# Substitutions in a minibinder against a VapC family toxin

The target was a type II toxin-antitoxin system VapC family toxin from a Solirubrobacterales bacterium.

Target sequence: MLADPLYLDSSAIVKLVVDETESDELTRMIESTDAVLTTSFISEIECVRAVNRISADLRDVAMERLHGFVVLPLTDSIRSRTISIMPGALRSLDAIQLSTAIEIQDSLEGFVSYDFKLNEAARSFGLSVLAPGGRI

Starting binder sequence: MKSSKELKKEIKKVIKELKKLDDIVGFPSPANSDYYEFILEIIQNGSSDELREILRALKAALYIMFYVIFGKDLR

The predicted pose of the binder on its target:
């Protein structure tokens, strides 16, 4: 009945705002699916700050690009998982990304990220990791 | 086959429910707030096909948000 979510972390969302090597293939994948684009509220913060450092004009572009996303809050459940999630070397913001995606894992179509360490952790939890246009 | 008027009314109702969930969280995302205002603006002149697609997306958002906030115990 309802479309399945597709989770994008900050590294993926930045490629939808800033034209990078992987952006064309990422855009094609997103345009080819009916999945509901989903992310953490931390991605909103990270993406807007990252593109603002490149150009202040990109701030509004990033906010407009997030208009179609379901932006998930940091619930008590997600916060608790973030605190305990392994591996311990995972950066706190990446732990928030991963824990947010795990919250909807049962219906998740995929986990889209270009961060190597985050993706290793995501695979260890059984998420279907996607990085369109990443390394040949 | 809902009329354009009925679709607009339903869209506004789903947005109202999404705003209630934002209030429960206590801090609505700026992207969400801007998105709701954008939707309310564009539906005034939207085709029936556009309105149906917007409604589908908002209902999916409502379901996902509700599930994340409450849904682990709804079974």
């Amino acid at each position: 009945m309802l479309a399945d979510p597709l989770y994008l972390d900050s590294s993926a969302i930045v490629k939808l705002v800033v034209d990078e090597t992987e952006s064309d293939e990422l855009t094609r994948m997103i345009e080819s699916t009916d999945a509901v684009l989903t992310t953490s509220f931390i991605s909103e913060i990270e993406c807007v700050r990252a593109v603002n450092r490149i150009s202040a004009d990109l701030r509004d572009v990033a906010m407009e690009r997030l208009h179609g996303f379901v932006v998930l809050p940091l619930t008590d459940s997600i916060r608790s998982r973030t605190i305990s999630i392994m591996p311990g070397a995972l950066r706190s913001l990446d732990a928030i990304q991963l824990s947010t995606a795990i919250e909807i894992q049962d219906s998740l179509e995929g986990f889209v990220s270009y961060d190597f360490k985050l993706n290793e952790a995501a695979r260890s939890f059984g998420l279907s990791v996607l990085a369109p246009g990443g390394r040949i | 086959m809902k009329s354009s008027k009925e679709l607009k009314k339903e869209i506004k109702k789903v947005i109202k429910e999404l705003k209630k969930l934002d209030d429960i969280v206590g801090f609505p995302s700026p992207a969400n707030s801007d998105y709701y205002e954008f939707i309310l603006e564009i539906i005034q002149n939207g085709s029936s096909d556009e309105l149906r697609e917007i409604l589908r997306a908002l209902k999916a958002a409502l379901y996902i948000m509700f599930y994340v906030i409450f849904g682990k115990d709804l079974r």

All structures and binding effects described here came from computational prediction, and none was measured in a laboratory.

## Ser29Lys, Tyr35Thr and Met65Tyr

With Ser29Lys, Tyr35Thr and Met65Tyr in place, the binder was predicted to fall far behind the starting design, the first template. Loop residue Ser29 had hydrogen-bonded to target Glu44 and touched target Val71. Tyr35 in helix 2 had rested against target His67 and Gly68, and Met65 in helix 3 against target Val70 and Pro73. The variant could not be placed reliably, and the loss could not be assigned to any one substitution.

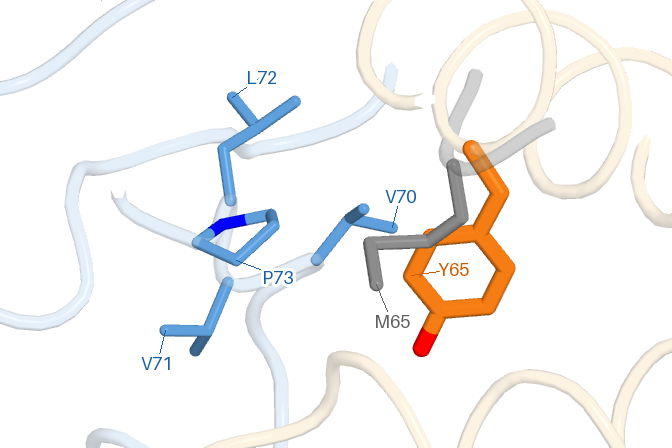
Met65Tyr near target Val70, Val71, Leu72 and Pro73, with the old side chain gray, the new one orange and target residues blue. Dashes in these pictures mark polar contacts in a single prediction; a bond that most other predictions lack is treated as absent in the text.

## Ile69Val

The predicted affinity of the Ile69Val variant, set against the template, came out about even. Both side chains only grazed target Thr75 from helix 3, so the missing methyl group probably mattered little. Ile69 was retained.

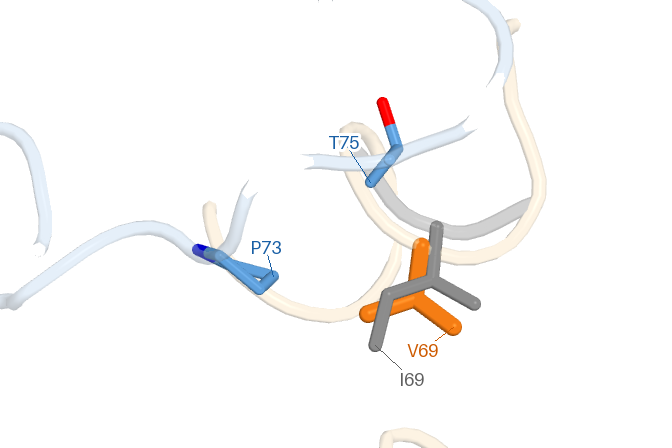
Ile69Val beside target Pro73 and Thr75.

## Phe38Met

Phe38Met was evaluated for its effect on binding, and the prediction was neutral. Phe38 in helix 2 had made no lasting contact with the target. The flexible methionine reached target His67, but this brought no evident benefit and the template was unchanged.

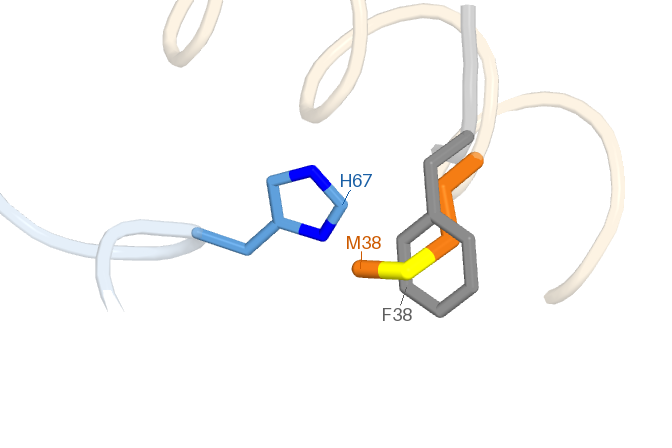
Phe38Met beside target His67.

## Ala61Val

Modelled binding after Ala61Val was much weaker. Ala61 in helix 3 had lightly touched target Val70, whereas the variant had no dependable bound structure. A branched side chain may have been too bulky here, and valine also suits a helix less well than alanine.

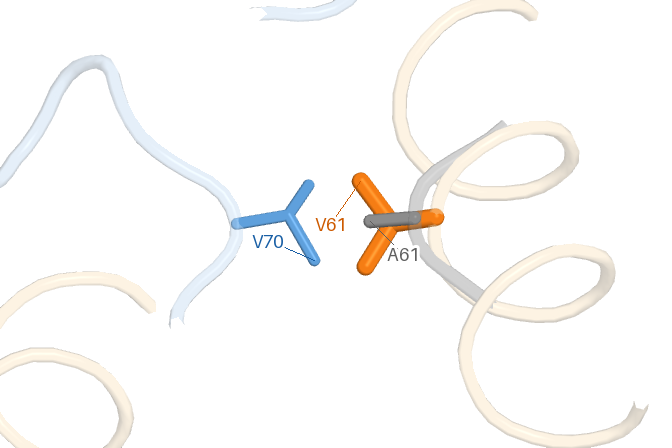
Ala61Val beside target Val70.

## Asp34Glu

If tested, Asp34Glu would be expected to come out ahead of the template. Asp34 in helix 2 had simply leaned against target His67. Glutamate kept that contact and added a hydrogen bond to the histidine, probably because its extra methylene brought the carboxylate within reach. This variant became the template.

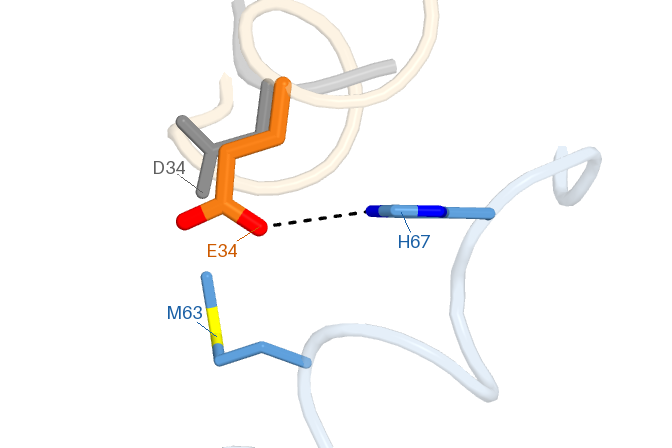
Asp34Glu near target Met63 and His67.

## Tyr35Asn

With Tyr35Asn in place, the binder underperformed the template in the prediction. Asparagine still touched target His67 and hydrogen-bonded to its backbone, but no longer covered target Gly68. Binder Asn32 gained a hydrogen bond to the backbone of target Val71. Binder Ile64 shifted from target Val70 to Leu72, and binder Val68 from target Glu103 to Pro73. The new polar bonds apparently could not replace the broad ring, so Tyr35 stayed.

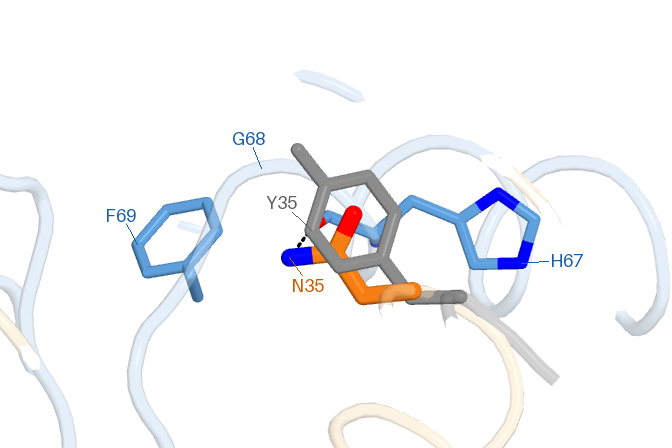
Tyr35Asn near target His67, Gly68 and Phe69.

## Val68Ala

The computed affinity of the Val68Ala variant came out behind the template's. From helix 3, Val68 had spanned target Leu72 and Glu103, whereas alanine reached only Leu72. Binder Met65 also came to touch that leucine, but the smaller side chain probably left the patch underfilled.

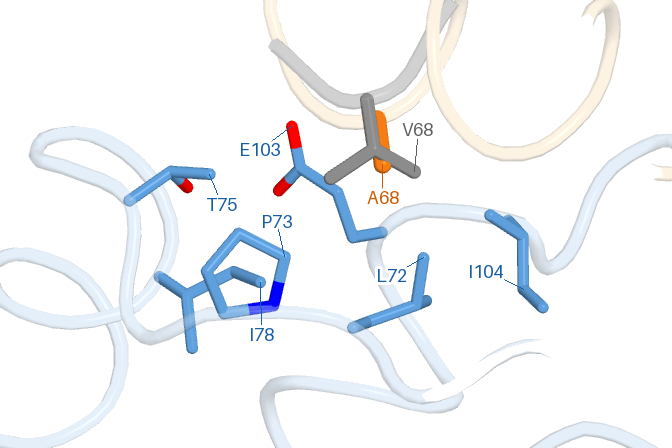
Val68Ala among target Leu72, Pro73, Thr75, Ile78, Glu103 and Ile104.

## Pro30Arg, Ala61Ser and Lys72Met

Pro30Arg, Ala61Ser and Lys72Met were evaluated together, and the predicted effect on binding was strongly unfavorable. Pro30 in helix 2 had brushed target Glu44 and Met63, and Ala61 target Val70. Loop residue Lys72 had formed a salt bridge with target Asp106 in this template. No trustworthy complex emerged. The loss of proline's rigidity, a hydroxyl beside a hydrophobic residue or the missing charge could each have contributed.

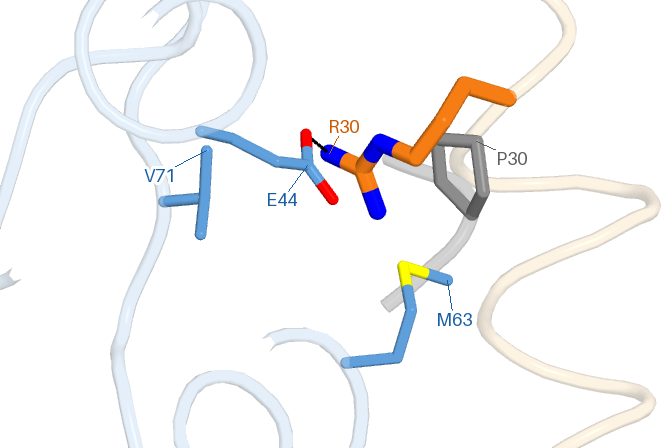
Pro30Arg near target Glu44, Met63 and Val71.

## Tyr63Asp

Predicted binding after Tyr63Asp was far weaker. Tyr63 in helix 3 had lain against target Leu2, and the variant's position on the target was uncertain. Short, negatively charged aspartate offers a leucine little nonpolar surface and is a poor helix former, either of which might explain the loss.

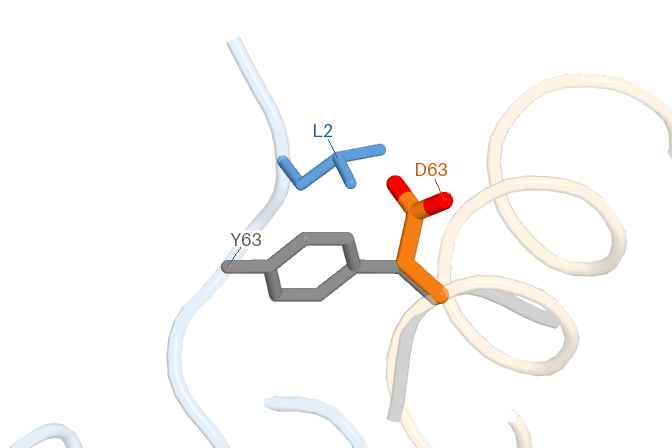
Tyr63Asp beside target Leu2, with the variant overlaid on the template's pose.

## Ser29Asp, Asn32Ile and Arg56Gln

A variant carrying Ser29Asp, Asn32Ile and Arg56Gln would be expected to finish far behind the template. Ser29 had hydrogen-bonded to target Glu44, Asn32 in helix 2 had touched target Val71, and Arg56 in helix 3 had skimmed target Asp34. The variant settled into no convincing pose. Replacing a hydrogen-bond donor with a carboxylate next to a glutamate was a plausible cause, though it was not isolated.

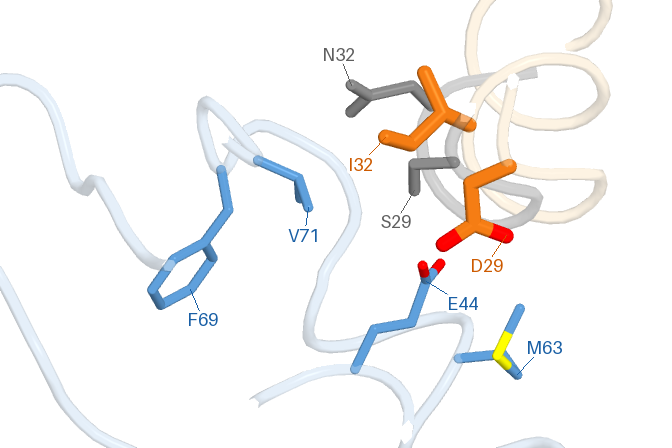
Asn32Ile and Ser29Asp near target Glu44, Met63, Phe69 and Val71, overlaid on the template's pose.

## Ala31Tyr

With Ala31Tyr in place, the modelled binder trailed the template by a wide margin. Ala31 in helix 2 had touched target Leu66 and made a backbone hydrogen bond to target Glu44. Tyrosine lost both and instead pressed against target Glu44 and Met63. Binder Glu34 left target His67 and binder Ser29 left target Val71, although binder Phe27 gained contact with target Phe41. The large ring seemed to wedge this end of the helix out of position.

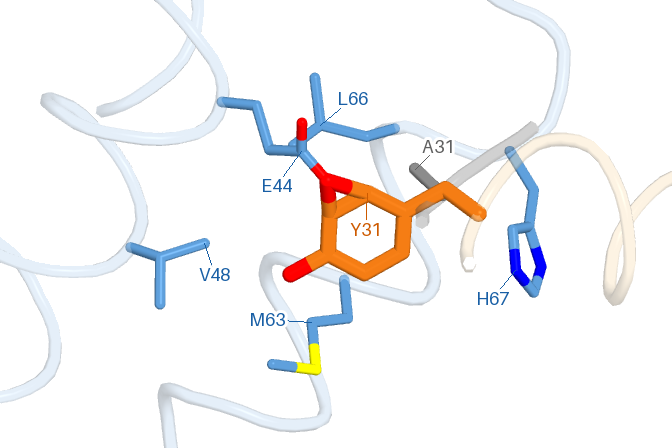
Ala31Tyr among target Glu44, Val48, Met63, Leu66 and His67.

## Val25Leu, Pro30Asp and Lys59Phe

The predicted affinity of the variant with Val25Leu, Pro30Asp and Lys59Phe came out far below the template's. Val25 in helix 1 had sat against target Pro73. Pro30 had lightly touched target Glu44 and Met63, and Lys59 in helix 3 target Leu2. Without a reliable complex, the cause remained open, although aspartate at position 30 might have repelled target Glu44.

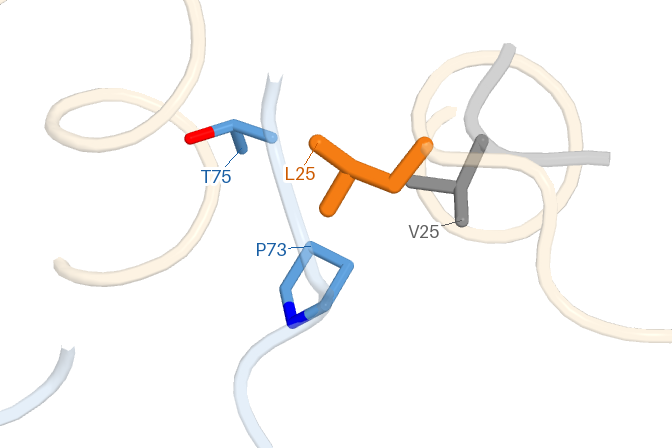
Val25Leu near target Pro73 and Thr75, overlaid on the template's pose.

## Glu34Val, Tyr35His and Arg56Lys

Glu34Val, Tyr35His and Arg56Lys were assessed as a set, and the computed effect on binding was unfavorable. Val34 touched target His67 but could not hydrogen-bond to it. His35 bonded to the backbone of that target residue while giving up target Gly68. Position 56 moved its faint contact from target Asp34 to Met1. As with Tyr35Asn, binder Asn32 bonded to the backbone of target Val71 and binder Ile64 left target Val70. The changes at both 34 and 35 may have been costly.

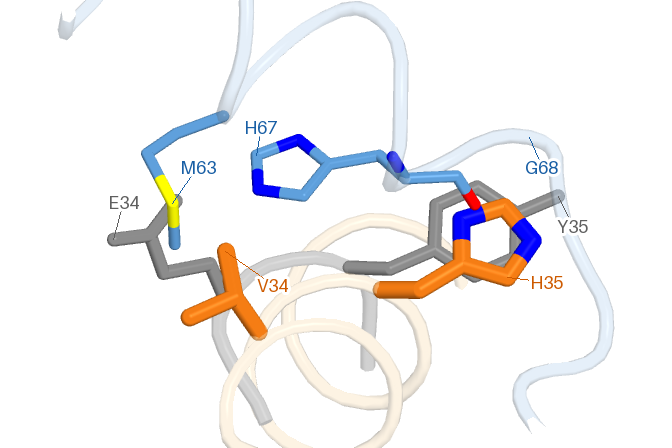
Tyr35His and Glu34Val near target Met63, His67 and Gly68.

## Tyr35Ser

Binding after Tyr35Ser was predicted to be weaker. Serine kept contact with target His67 but not Gly68. Again binder Asn32 bonded to the backbone of target Val71 and binder Ile64 lost target Val70, while binder Met65 gained target Leu72. This recurring shift suggested that the tyrosine helped to seat the neighboring helix as well as its own.

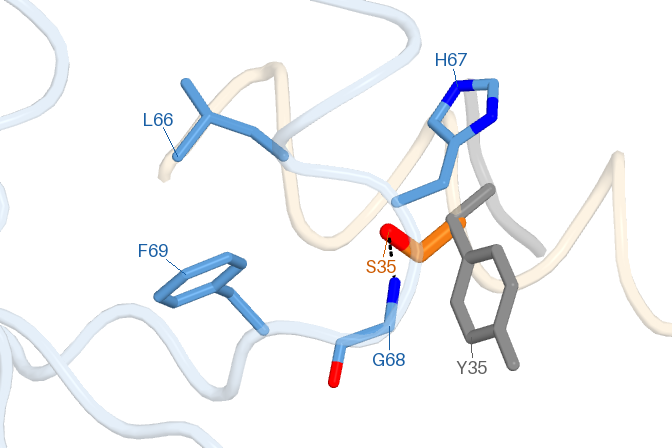
Tyr35Ser near target Leu66, His67, Gly68 and Phe69.

## Phe27Gln

In a test, Phe27Gln should beat the template, according to the prediction. Loop residue Phe27 had held no persistent contact with the target. Glutamine lay along target Pro73 and Leu74 and hydrogen-bonded to the Leu74 backbone, while binder Met65 gained target Leu72. The amide apparently satisfied an exposed backbone group, which a phenyl ring could not do. This variant became the template.

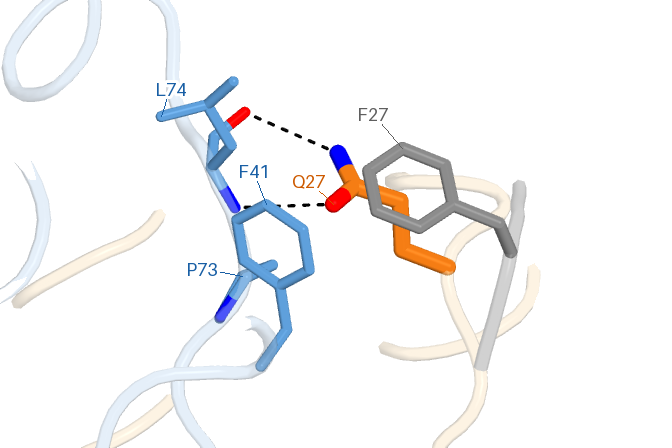
Phe27Gln near target Phe41, Pro73 and Leu74.

## Lys5Glu, Ile42Thr and Tyr63Lys

With Lys5Glu, Ile42Thr and Tyr63Lys in place, the binder was predicted to outbind the template. Positions 5 in helix 1 and 42 in helix 2 made no regular target contact before or after. Lys63 preserved the contact with target Leu2, and binder Lys59 now joined it, while binder Gln27 kept its hydrogen bond but lost its packing against target Leu74. Unlike aspartate, lysine has a long hydrocarbon stem that can lie against a leucine. No substitution could be credited alone, and all three entered the template.

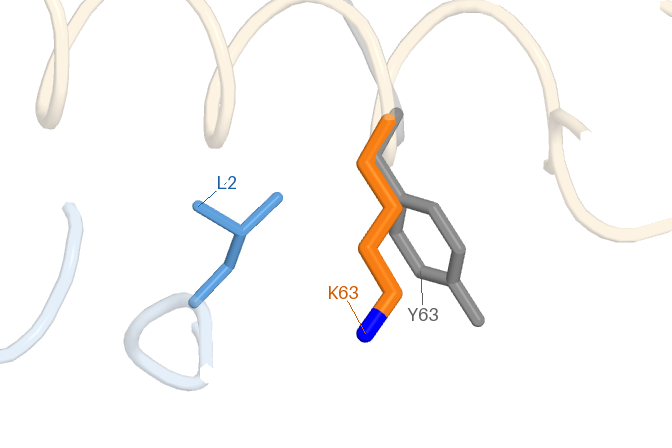
Tyr63Lys beside target Leu2.

## Glu17Ala, Val25Ser and Tyr35Lys

The modelled affinity of the variant with Glu17Ala, Val25Ser and Tyr35Lys came out behind the template's. Position 17 in helix 1 stayed off the interface, and Ser25 still touched target Pro73. Lys35 kept target His67, lost Gly68 and hydrogen-bonded to the backbone of target Phe69, which binder Asn32 released. Binder Gln27 again nestled against target Leu74. The result matched earlier replacements of Tyr35, although the other substitutions may have contributed.

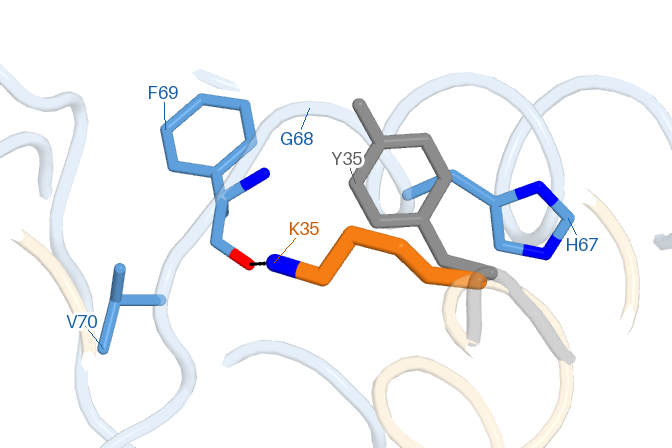
Tyr35Lys near target His67, Gly68, Phe69 and Val70.

## Lys72Val

Lys72Val was examined for its effect on binding, and the computed verdict was neutral. Neither side chain engaged the target consistently, as the earlier salt bridge to target Asp106 was absent from this template. The charge therefore seemed dispensable here, but Lys72 was retained.

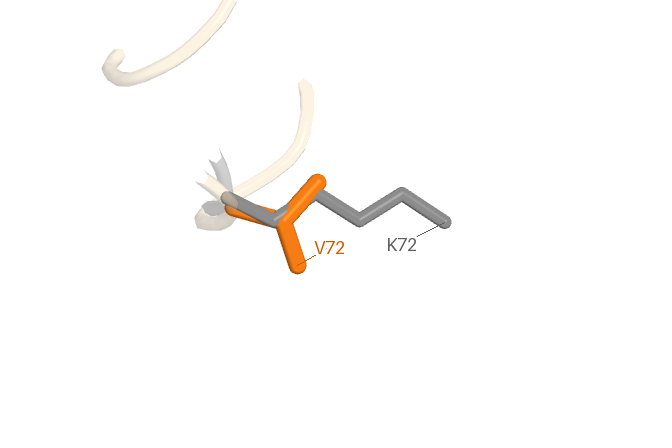
Lys72Val, with no target residue close enough to be drawn.

## Val25Ser, Asp49Glu and Ile69Val

Predicted binding after Val25Ser, Asp49Glu and Ile69Val was much weaker. Ser25 still met target Pro73, position 49 in helix 3 stayed clear of the target, and Val69 grazed target Pro73 as well as Thr75. Binder Asn32 lost its bond to the backbone of target Phe69. Binder Ala60 replaced Lys59 against target Leu2, and binder Gln27 regained packing against target Leu74. These modest shifts did not explain so large a drop. Ile69Val had been neutral on an earlier template, which cast some suspicion on Val25Ser without isolating it.

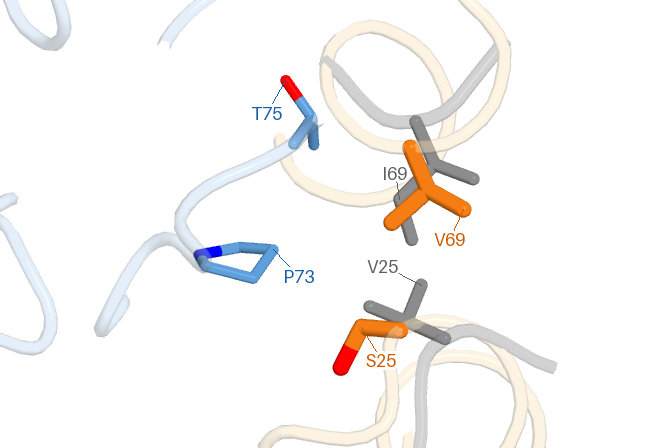
Val25Ser and Ile69Val near target Pro73 and Thr75.

## The final design

The best design carried Lys5Glu, Phe27Gln, Asp34Glu, Ile42Thr and Tyr63Lys. It was predicted to bind far better than the starting design, and its interface was modelled with confidence.

Final binder sequence: MKSSEELKKEIKKVIKELKKLDDIVGQPSPANSEYYEFILETIQNGSSDELREILRALKAALKIMFYVIFGKDLR

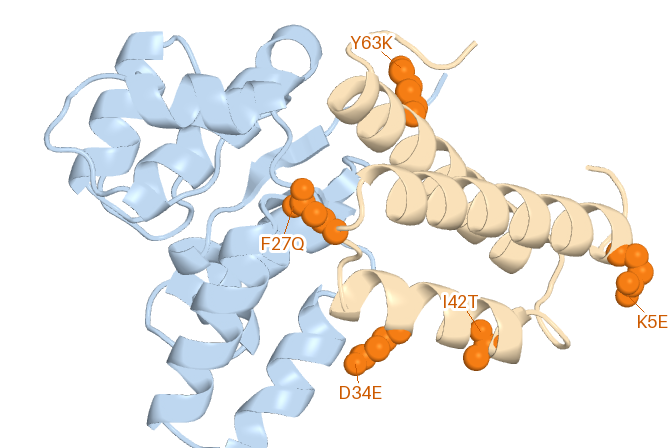
The final complex, with the target pale blue, the binder pale orange and the side chains that differ from the start as orange spheres.

## What the predictions favored against this target

The predictions favored a hydrophobic face on binder helix 3, set against the target's strands. Ile64 met target Pro5, Val36 and Val70, Met65 met target Val70, Leu72 and Pro73, and Val68 met target Leu72 and Glu103. Binder Val25 also covered target Pro73. At target Leu2, long side chains were suitable, with tyrosine or lysine at binder position 63 and lysine at 59.

Around this face, the predictions favored polar groups with the right reach: Gln27 to the backbone of target Leu74, and Glu34 to target His67. The final binder also bonded to target Glu44 through Ser29 and the backbone of Ala31, and to the backbone of target Phe69 through Asn32. Tyrosine was preferred at binder position 35, where it covered target His67 and Gly68, and every variant that replaced it fared worse.

The predictions disfavored enlarging binder Ala31 or Ala61, shrinking Val68 and placing aspartate at 63. Replacing binder Val25, Ser29 or Pro30 also looked risky, though these were changed only in combinations. Added contacts were no guarantee of better predicted binding, and the substitutions that helped on their own added a hydrogen bond while leaving the existing packing intact.